Mutating an antibody against a DUF4926 protein

The target was a DUF4926 domain-containing protein from an unclassified Chamaesiphon, and the sequence used may be a single domain of it. The binder was an antibody Fv, numbered here sequentially along its heavy and light chains. All structures and binding changes below were predicted by computation, and none was measured.

Target sequence: MKNPELFDVIELLIDLPAHSLCAGDRGAICEEYGNSQYEVEFTNSDGESIALVALSIDSFVIVWRSASKTWVPIAEKIQAILSALPEDNLSKVFEFARSVHNERISA

Starting antibody: VH: EVQLVESGGGLMRPGGSLKLSCAASGFTINDYAMSWVRQTPEKRLEWVAYILRGKNNKYYADTEKGRFTISRDNAKNTLYLQLSSLKIEDTAMYYCVRQQKKGKITYYWGQGTSVTVSS VL: DIKMTQSPSSMYASLGERVTFTCKASQDINDFLSWFQQRPGKSPKTLIYRATNLVDGVPSRFSGSGSGQDYSLTISSLEYEDMGVYFCLQSYAGPYTFGGGTKLELK

Predicted starting complex, target first:
């Protein structure tokens, strides 16, 4: 996965209760701090800023790339998440993926 | 040489309005996050507002929400702070501040412009 | 909002003395802490960024330490030009907030 860049849109992988943010909430990268730390702005549905937080790259996945103006395909997002998971967590993901595959066949 | 020159301060009555300017030279203002910071007569520093680099997105301190507007004119390379509904507690020296976060986190401060609100 | 508490509020010290100022955050700010010096009649100037990094051109007698919620600025051997007020600033989460300052005066 390419490193996050200025103005990329990210999606949280963790909850940030101190900022009233949940996993799945989206924000835009507005500064790069180095050492895999980024300043991310979160907005409400009206585009108004509701939070500005320094986050580690491990806390999010890129969903839209500003440079190319393209959405990140779901398979690429999944790969980015999986690349940081320990073996036990990968086994759980594999079992779930197999379950989804079996459900698709019976449908 | 990087320079930030604030202007537009003065003596105002409560309820008045004032627009502060910060002329930037030696750099392109849109390439940096820019801020207004004020210092009260008690010497407390308060971060009032900032505007994100390369975008028009803005962030305000809770205490001044709704009364102040930060803006940038890239053609004039100038930062503004519109102060409305002025209160006595808005009396302060107002500084224009350039932030550079990539690599080294540094802050370049102007000399300030004074705002006094008195009845 | 993240509250920054500095102590002491003021102090007197002699030339050549080692002095230490403290800054406590109301939550973990992950070393997103800057120290500023304001000499009488001057604008603030950055001394330390990211808690421990000395800004180019700042004398080596200045050093920063700490992590999490607790941070310190030390002047190893006080000089006349070090008179002024010292401020800390957190830039972990908006709104960015300053400590109340420590005024340093020579005996």
């Amino acid at each position: 996965m390419k490193n996050p860049e200025l103005f990329d849109v990210i999606e949280l992988l963790i909850d940030l209760p101190a900022h009233s943010l949940c996993a799945g909430d989206r924000g835009a990268i507005c500064e790069e701090y180095g050492n895999s730390q980024y300043e991310v702005e979160f907005t409400n549905s009206d585009g108004e800023s509701i939070a500005l937080v320094a986050l580690s790259i491990d806390s999010f996945v890129i969903v839209w790339r500003s440079a190319s103006k393209t959405w990140v395909p779901i398979a690429e997002k999944i790969q980015a998440i999986l690349s940081a998971l320990p073996e036990d967590n990968l086994s759980k993901v594999f079992e779930f993926a197999r379950s989804v595959h079996n459900e698709r066949i019976s449908a | 040489e990087v320079q930030l020159v604030e202007s537009g301060g003065g003596l105002m009555r409560p309820g008045g309005s004032l627009k502060l300017s910060c002329a930037a030279s030696g750099f392109t203002i849109n390439d940096y996050a820019m801020s207004w910071v004020r210092q009260t007569p008690e010497k407390r520093l308060e971060w009032v507002a900032y505007i994100l680099r390369g975008k028009n997105n803005k962030y305000y301190a809770d205490t001044e929400k709704g009364r102040f507007t930060i803006s940038r004119d890239n053609a004039k390379n100038t930062l503004y702070l519109q102060l409305s509904s002025l209160k006595i507690e808005d009396t302060a020296m107002y500084y224009c501040v350039r932030q550079q976060k990539k690599g080294k986190i540094t802050y370049y401060w102007g000399q300030g412009t004074s705002v006094t609100v008195s009845s | 909002d993240i509250k920054m508490t500095q102590s002491p509020s003021s102090m007197y010290a002699s030339l050549g003395e080692r002095v230490t100022f403290t800054c406590k955050a109301s939550q973990d700010i992950n070393d997103f802490l800057s120290w500023f010096q304001q000499r009488p009649g001057k604008s603030p100037k950055t001394l330390i960024y990211r808690a421990t990094n000395l800004v180019d051109g700042v004398p080596s007698r200045f050093s920063g330490s700490g992590s999490g919620q607790d941070y310190s600025l030390t002047i190893s051997s006080l000089e006349y030009e070090d008179m002024g007020v010292y401020f800390c600033l957190q830039s972990y989460a908006g709104p960015y907030t300053f400590g109340g300052g420590t005024k340093l005066e020579l005996k």

The site lay mostly on the target's strands, where acidic E31, E39 and E41 accompanied F7, C30, Y33, Q37 and the hydrophobic stretch from A51 to A54. Loops contributed residues such as L6, A18 and S49. The starting antibody met this surface with heavy CDR-H2 and CDR-H3 and light CDR-L1 and CDR-L3, and served as the first lead.

Round 1 tested light Y92A, which left predicted binding about the same. The CDR-L3 tyrosine had packed against target A54 and formed a backbone-to-backbone hydrogen bond with it. Alanine lost the packing but kept the bond, suggesting that the ring was dispensable. The lead was unchanged.

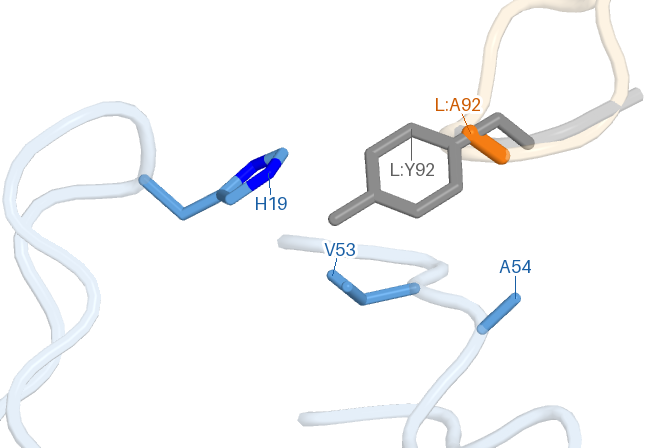
Light Y92A near target H19, V53 and A54, with the old side chain gray, the new one orange and target residues blue. The close-ups each come from a single predicted structure, whose polar contacts are dashed; the text counts only contacts that most of the models share.

Round 2 paired heavy N57D with light G94E, and was predicted to weaken binding greatly. Heavy N57 had hydrogen-bonded to target E41, and light G94 to the backbone of target L52. The variant could not be placed reliably on the target. Aspartate beside E41 may have been repelled, and glutamate may have crowded the backbone pairing. Both were discarded.

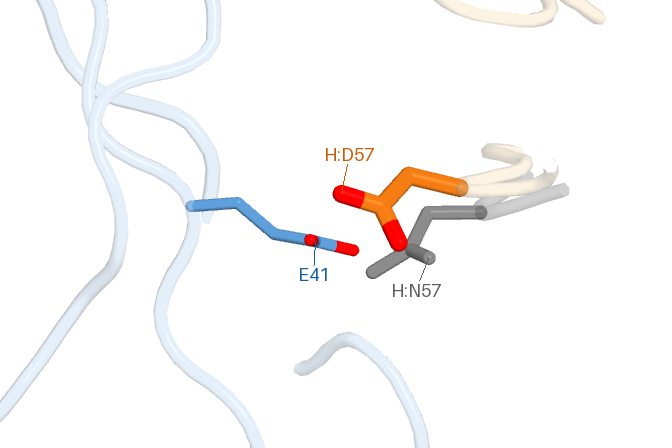
Heavy N57D near target E41, with the variant laid onto the earlier design's pose.

In round 3, heavy G54R was computed to be roughly neutral. The CDR-H2 glycine had only grazed target F7, whereas arginine packed against it. Contacts shifted elsewhere too, with heavy L52 and N57 no longer packing on target E41, so gains and losses may have cancelled. The mutation was not kept.

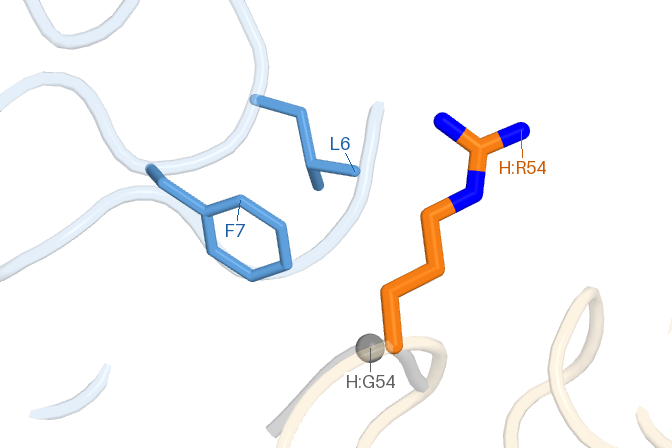
Heavy G54R beside target L6 and F7.

Round 4 combined heavy K55T, K101F and K104E with light G94A. The predicted effect was negative, and the lead stayed. Heavy K55 had rested on target F7, while heavy K101 in CDR-H3 had hydrogen-bonded to target Y33 and formed a salt bridge with E39. Heavy K104 had no steady contact. No dependable pose emerged, but removing three lysines and adding an acid plausibly suited this acidic site poorly, and light G94 had also been altered.

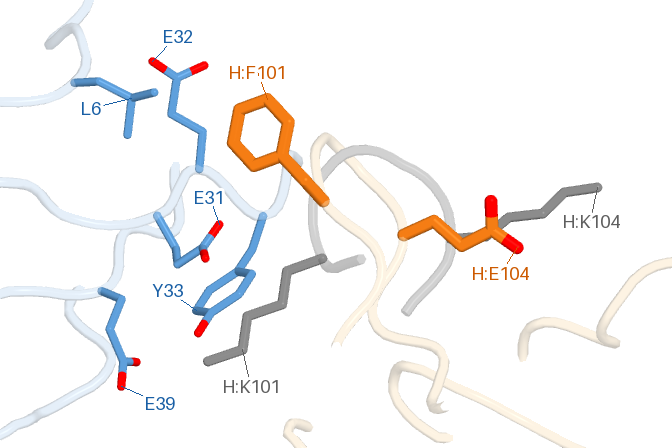
Heavy K101F and K104E with target L6, E31, E32, Y33 and E39.

Round 5 introduced heavy R53Y and K102H with light N30Y and G94Y. By the model, this variant was far less likely to bind, and it was dropped. Heavy R53 and K102 had formed salt bridges with target E31 and E32, which tyrosine and a mostly uncharged histidine would be unlikely to replace. Light N30 had only brushed target Q37, and light G94 had paired with the target backbone. The new pose was too uncertain to reveal which change mattered.

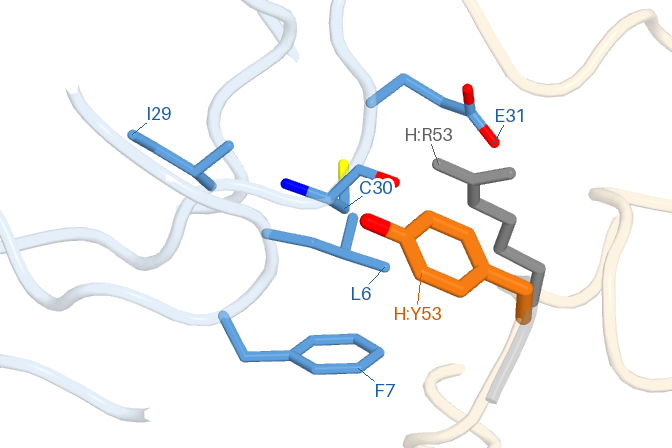
Heavy R53Y laid onto the earlier design's pose, near target L6, F7, I29, C30 and E31.

Round 6 made the single mutation light F32L, which was predicted to strengthen binding. The CDR-L1 phenylalanine had packed on target Y33, Q37 and A54, and leucine kept the first two. Around it, heavy I105 now packed on Y33, light R50 hydrogen-bonded to the Y33 backbone, and light N30 to Q37, although heavy K102 lost its salt bridge. The smaller side chain may have let its neighbors settle closer. This became the current lead.

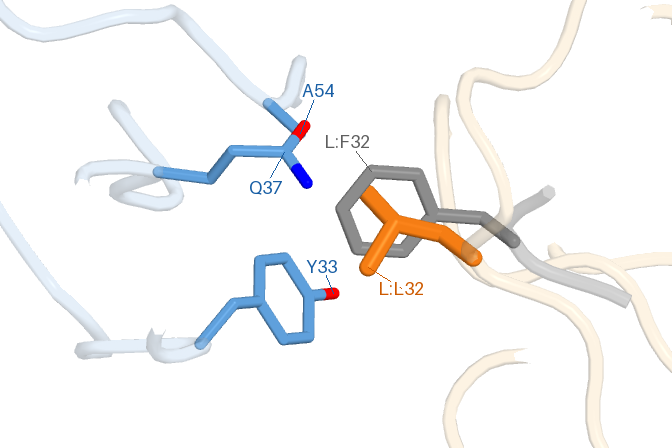
Light F32L among target Y33, Q37 and A54.

Round 7 changed CDR-H2 with heavy K55R, N57G and Y59F, a set computed to be favorable. Arginine kept the lysine's packing on target F7 and added a salt bridge to E41. Glycine gave up the asparagine's hydrogen bond to E41, and phenylalanine lay against target S49, A51 and L52 as tyrosine had. A charged partner may have suited E41 better than a neutral one, though no mutation was tested alone. All three were carried forward.

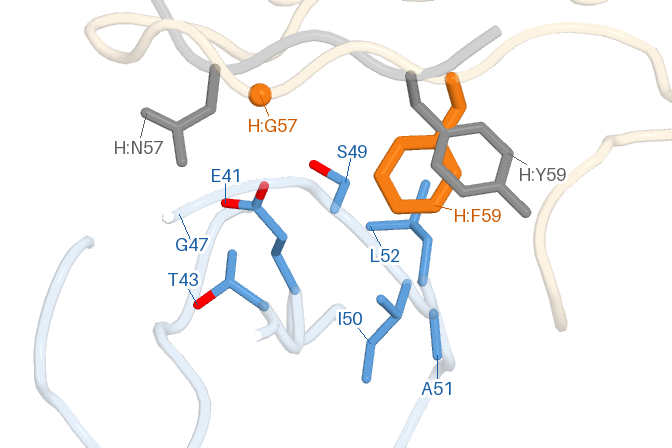
Heavy Y59F and N57G with target E41, T43, G47, S49, I50, A51 and L52.

In round 8, heavy L52I together with light Y92A was expected to help. Isoleucine packed on target C30 and E41 as leucine had. Alanine shed the tyrosine's packing on target V53 and A54 but held the backbone bond, and heavy R55 lost its salt bridge. These contacts did not explain the gain. Light Y92A had been neutral in round 1, which hinted at the isoleucine, but the background had since changed. Both joined the lead.

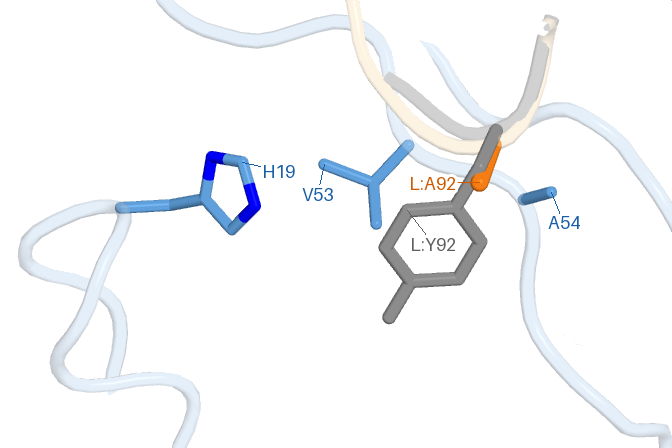
Light Y92A near target H19, V53 and A54.

Round 9 tried heavy I52N with light A92F and G94F, and the predicted effect was strongly negative. No trustworthy pose was found. Asparagine put a polar group where isoleucine had packed on target C30 and E41, and two rings arrived where CDR-L3 had bonded to the backbone of target L52 and A54. Light G94 had now been replaced in four poorer variants, always alongside other mutations, so its need to stay glycine was only a suspicion. The lead stood.

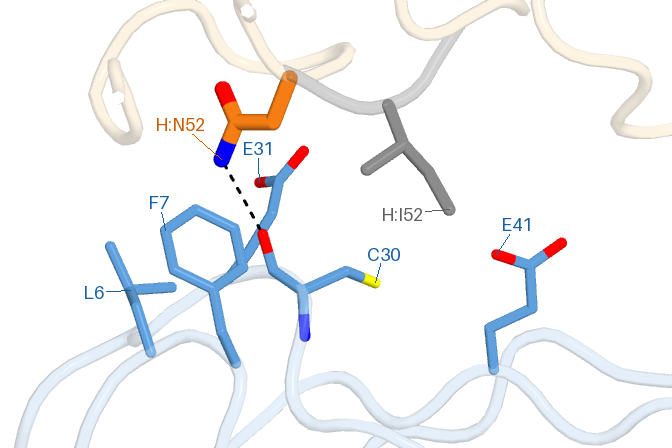
Heavy I52N with target L6, F7, C30, E31 and E41.

Round 10 brought together heavy R53N, G54N, G57R and Q99P, which were computed to be highly unfavorable and were set aside. Heavy R53 had packed on target L6 and E31 and formed a salt bridge with the latter, while the other three had only fleeting contacts. The binding mode became uncertain. Losing the salt bridge was one possible cause, and backbone strain from replacing two glycines and adding a proline was another.

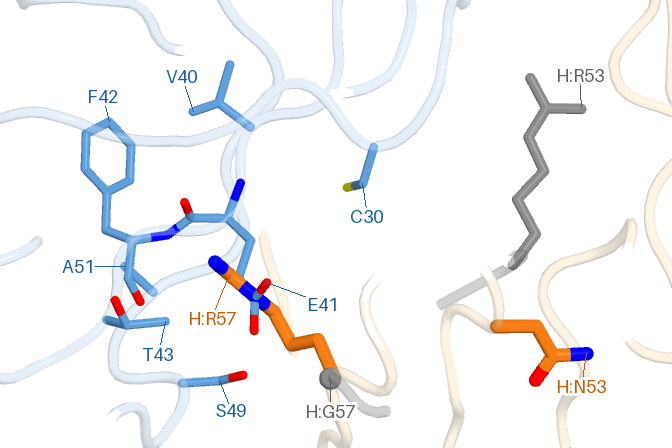
Heavy R53N and G57R laid onto the earlier design's pose, with target C30, V40, E41, F42, T43, S49 and A51.

Round 11 tested heavy R55G and I105L with light N30S, and was expected to hurt. Glycine lost the arginine's packing on target F7, and serine only skimmed target Q37, to which the asparagine's backbone had hydrogen-bonded. Leucine still packed on target Y33, making the two lost contacts the likelier explanation. None was retained.

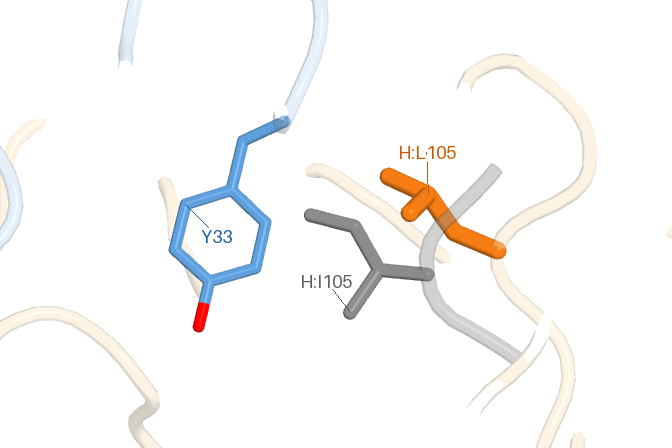
Heavy I105L beside target Y33.

Round 12 combined heavy G54R and K104P with light Q27M and S91L. The result was more likely to bind, by the model. Heavy R54 packed on target F7 and light L91 on target Y33, where the smaller residues had made only glancing contact. Light M27 newly reached target A18, while heavy position 104 still had no steady contact. Added nonpolar packing may have outweighed the loss of backbone hydrogen bonds to target E32 and S49. Credit could not be divided, although heavy G54R alone had earlier been neutral. All four entered the lead.

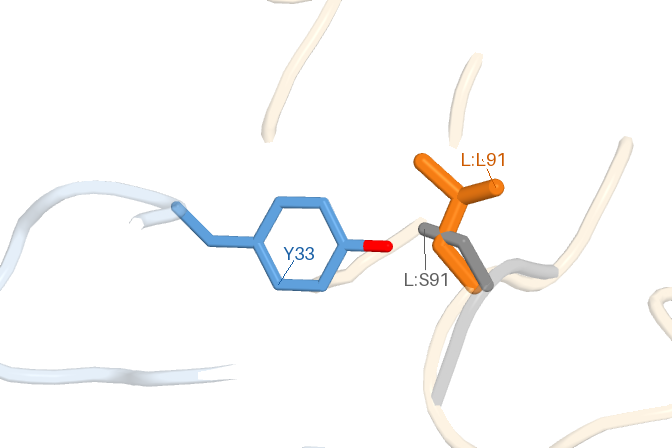
Light S91L beside target Y33.

In round 13, light V55I made little predicted difference. Neither side chain at this CDR-L2 position steadily touched the target. Light M27 lost its packing on target A18, suggesting that this contact contributed little. Valine was kept.

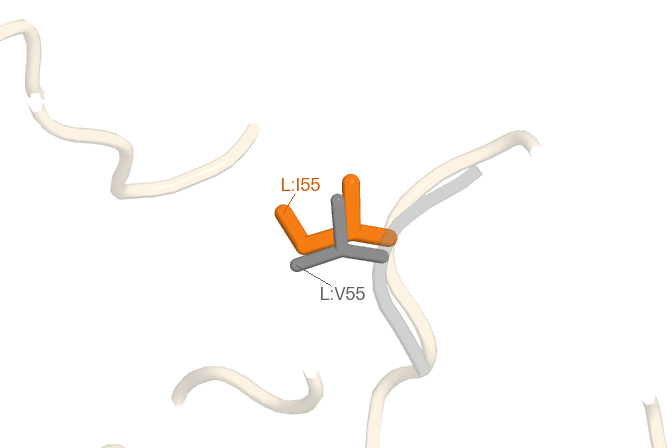
Light V55I, with no target residue close enough to be drawn.

Round 14 applied heavy Y50V and R53N with light A92P, and was predicted to weaken binding sharply. Valine lost the tyrosine's hydrogen bond to target E39 and most of its packing on target L52. Asparagine lay against target F7, giving up the arginine's contact with L6 and salt bridge to E31. Proline preserved the backbone bond to target A54, but light L91 and Y96 lost their contacts with target Y33. Leaving two glutamates without these partners was a likely cost. The lead was unchanged.

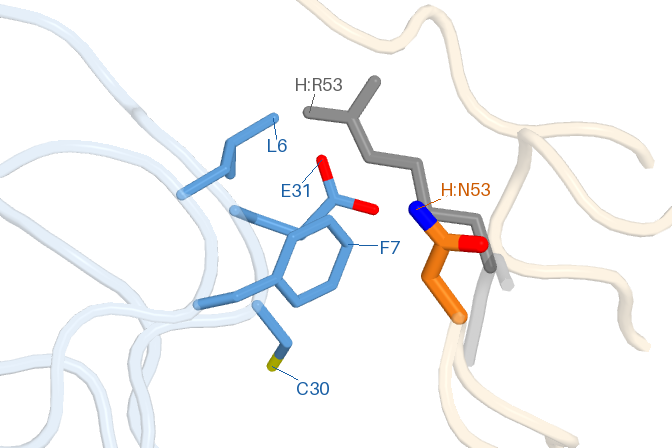
Heavy R53N with target L6, F7, C30 and E31.

Round 15 tested heavy I52H alone, and it was computed to be unfavorable. Histidine kept the isoleucine's packing on target C30 and added packing and a hydrogen bond to E41, while heavy F59 lost its contact with E41. The new bond may not have repaid the cost of burying a polar ring. Isoleucine stayed.

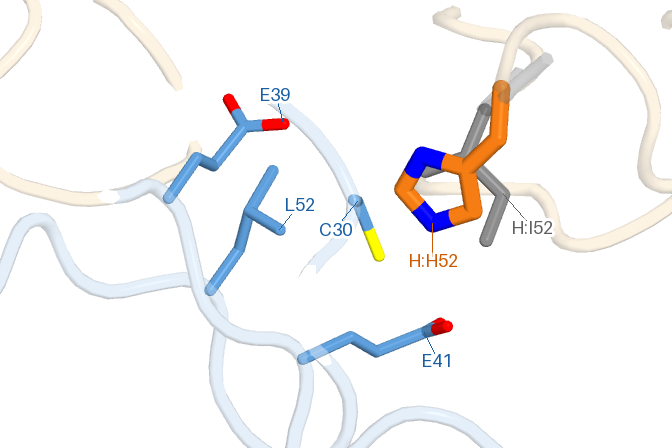
Heavy I52H with target C30, E39, E41 and L52.

In round 16, heavy I52R had a strongly negative predicted effect. Arginine still packed on target C30 and gained a salt bridge to E41, so the contacts alone did not explain the loss. Taken with histidine and asparagine, it suggested that this position preferred a compact hydrocarbon to a polar group, even one with a partner. It was not kept.

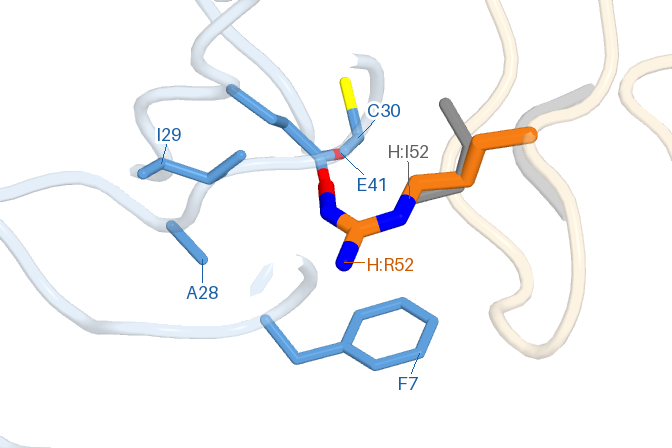
Heavy I52R with target F7, A28, I29, C30 and E41.

The best design was therefore the lead from round 12, which had a confidently modelled interface and was predicted to be far more likely to bind than the start. It carried heavy L52I, G54R, K55R, N57G, Y59F and K104P, and light Q27M, F32L, S91L and Y92A.

Final antibody: VH: EVQLVESGGGLMRPGGSLKLSCAASGFTINDYAMSWVRQTPEKRLEWVAYIIRRRNGKFYADTEKGRFTISRDNAKNTLYLQLSSLKIEDTAMYYCVRQQKKGPITYYWGQGTSVTVSS VL: DIKMTQSPSSMYASLGERVTFTCKASMDINDLLSWFQQRPGKSPKTLIYRATNLVDGVPSRFSGSGSGQDYSLTISSLEYEDMGVYFCLQLAAGPYTFGGGTKLELK

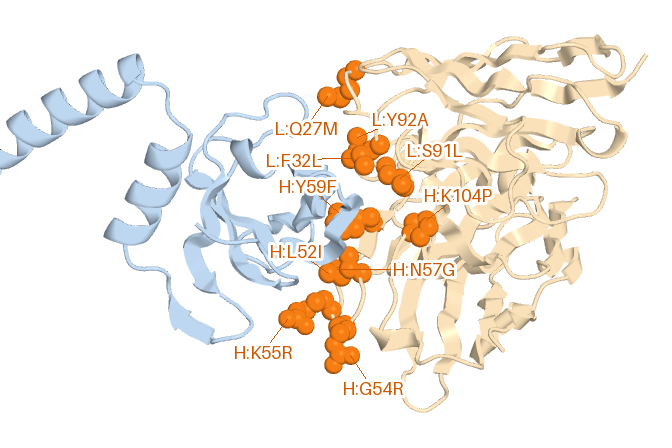
The whole final complex, with the target pale blue, the binder pale orange and side chains that differ from the start as orange spheres.

For this target, the predictions favored aliphatic side chains around target Y33, supplied by light L32, light L91 and heavy I105, with hydrogen bonds from light R50 and Y96. They favored aromatic residues at heavy 50 and 59 against target L52, a compact hydrophobic residue at heavy 52 against C30, and long side chains such as heavy R54 and R55 over F7. The best design paired target E31 with heavy R53, and E39 with the hydroxyls of heavy Y50 and light Y96. Light A92 and G94 bonded to the target strand through their backbones and needed no large side chain, while light N30 bonded to Q37.

The clearest thing to avoid was a polar or charged residue at heavy 52, even when it gained a bond to target E41. On the weaker evidence of combined mutations, the predictions also disfavored adding acids, removing heavy Y50, R53 or R55, and placing any side chain at light 94.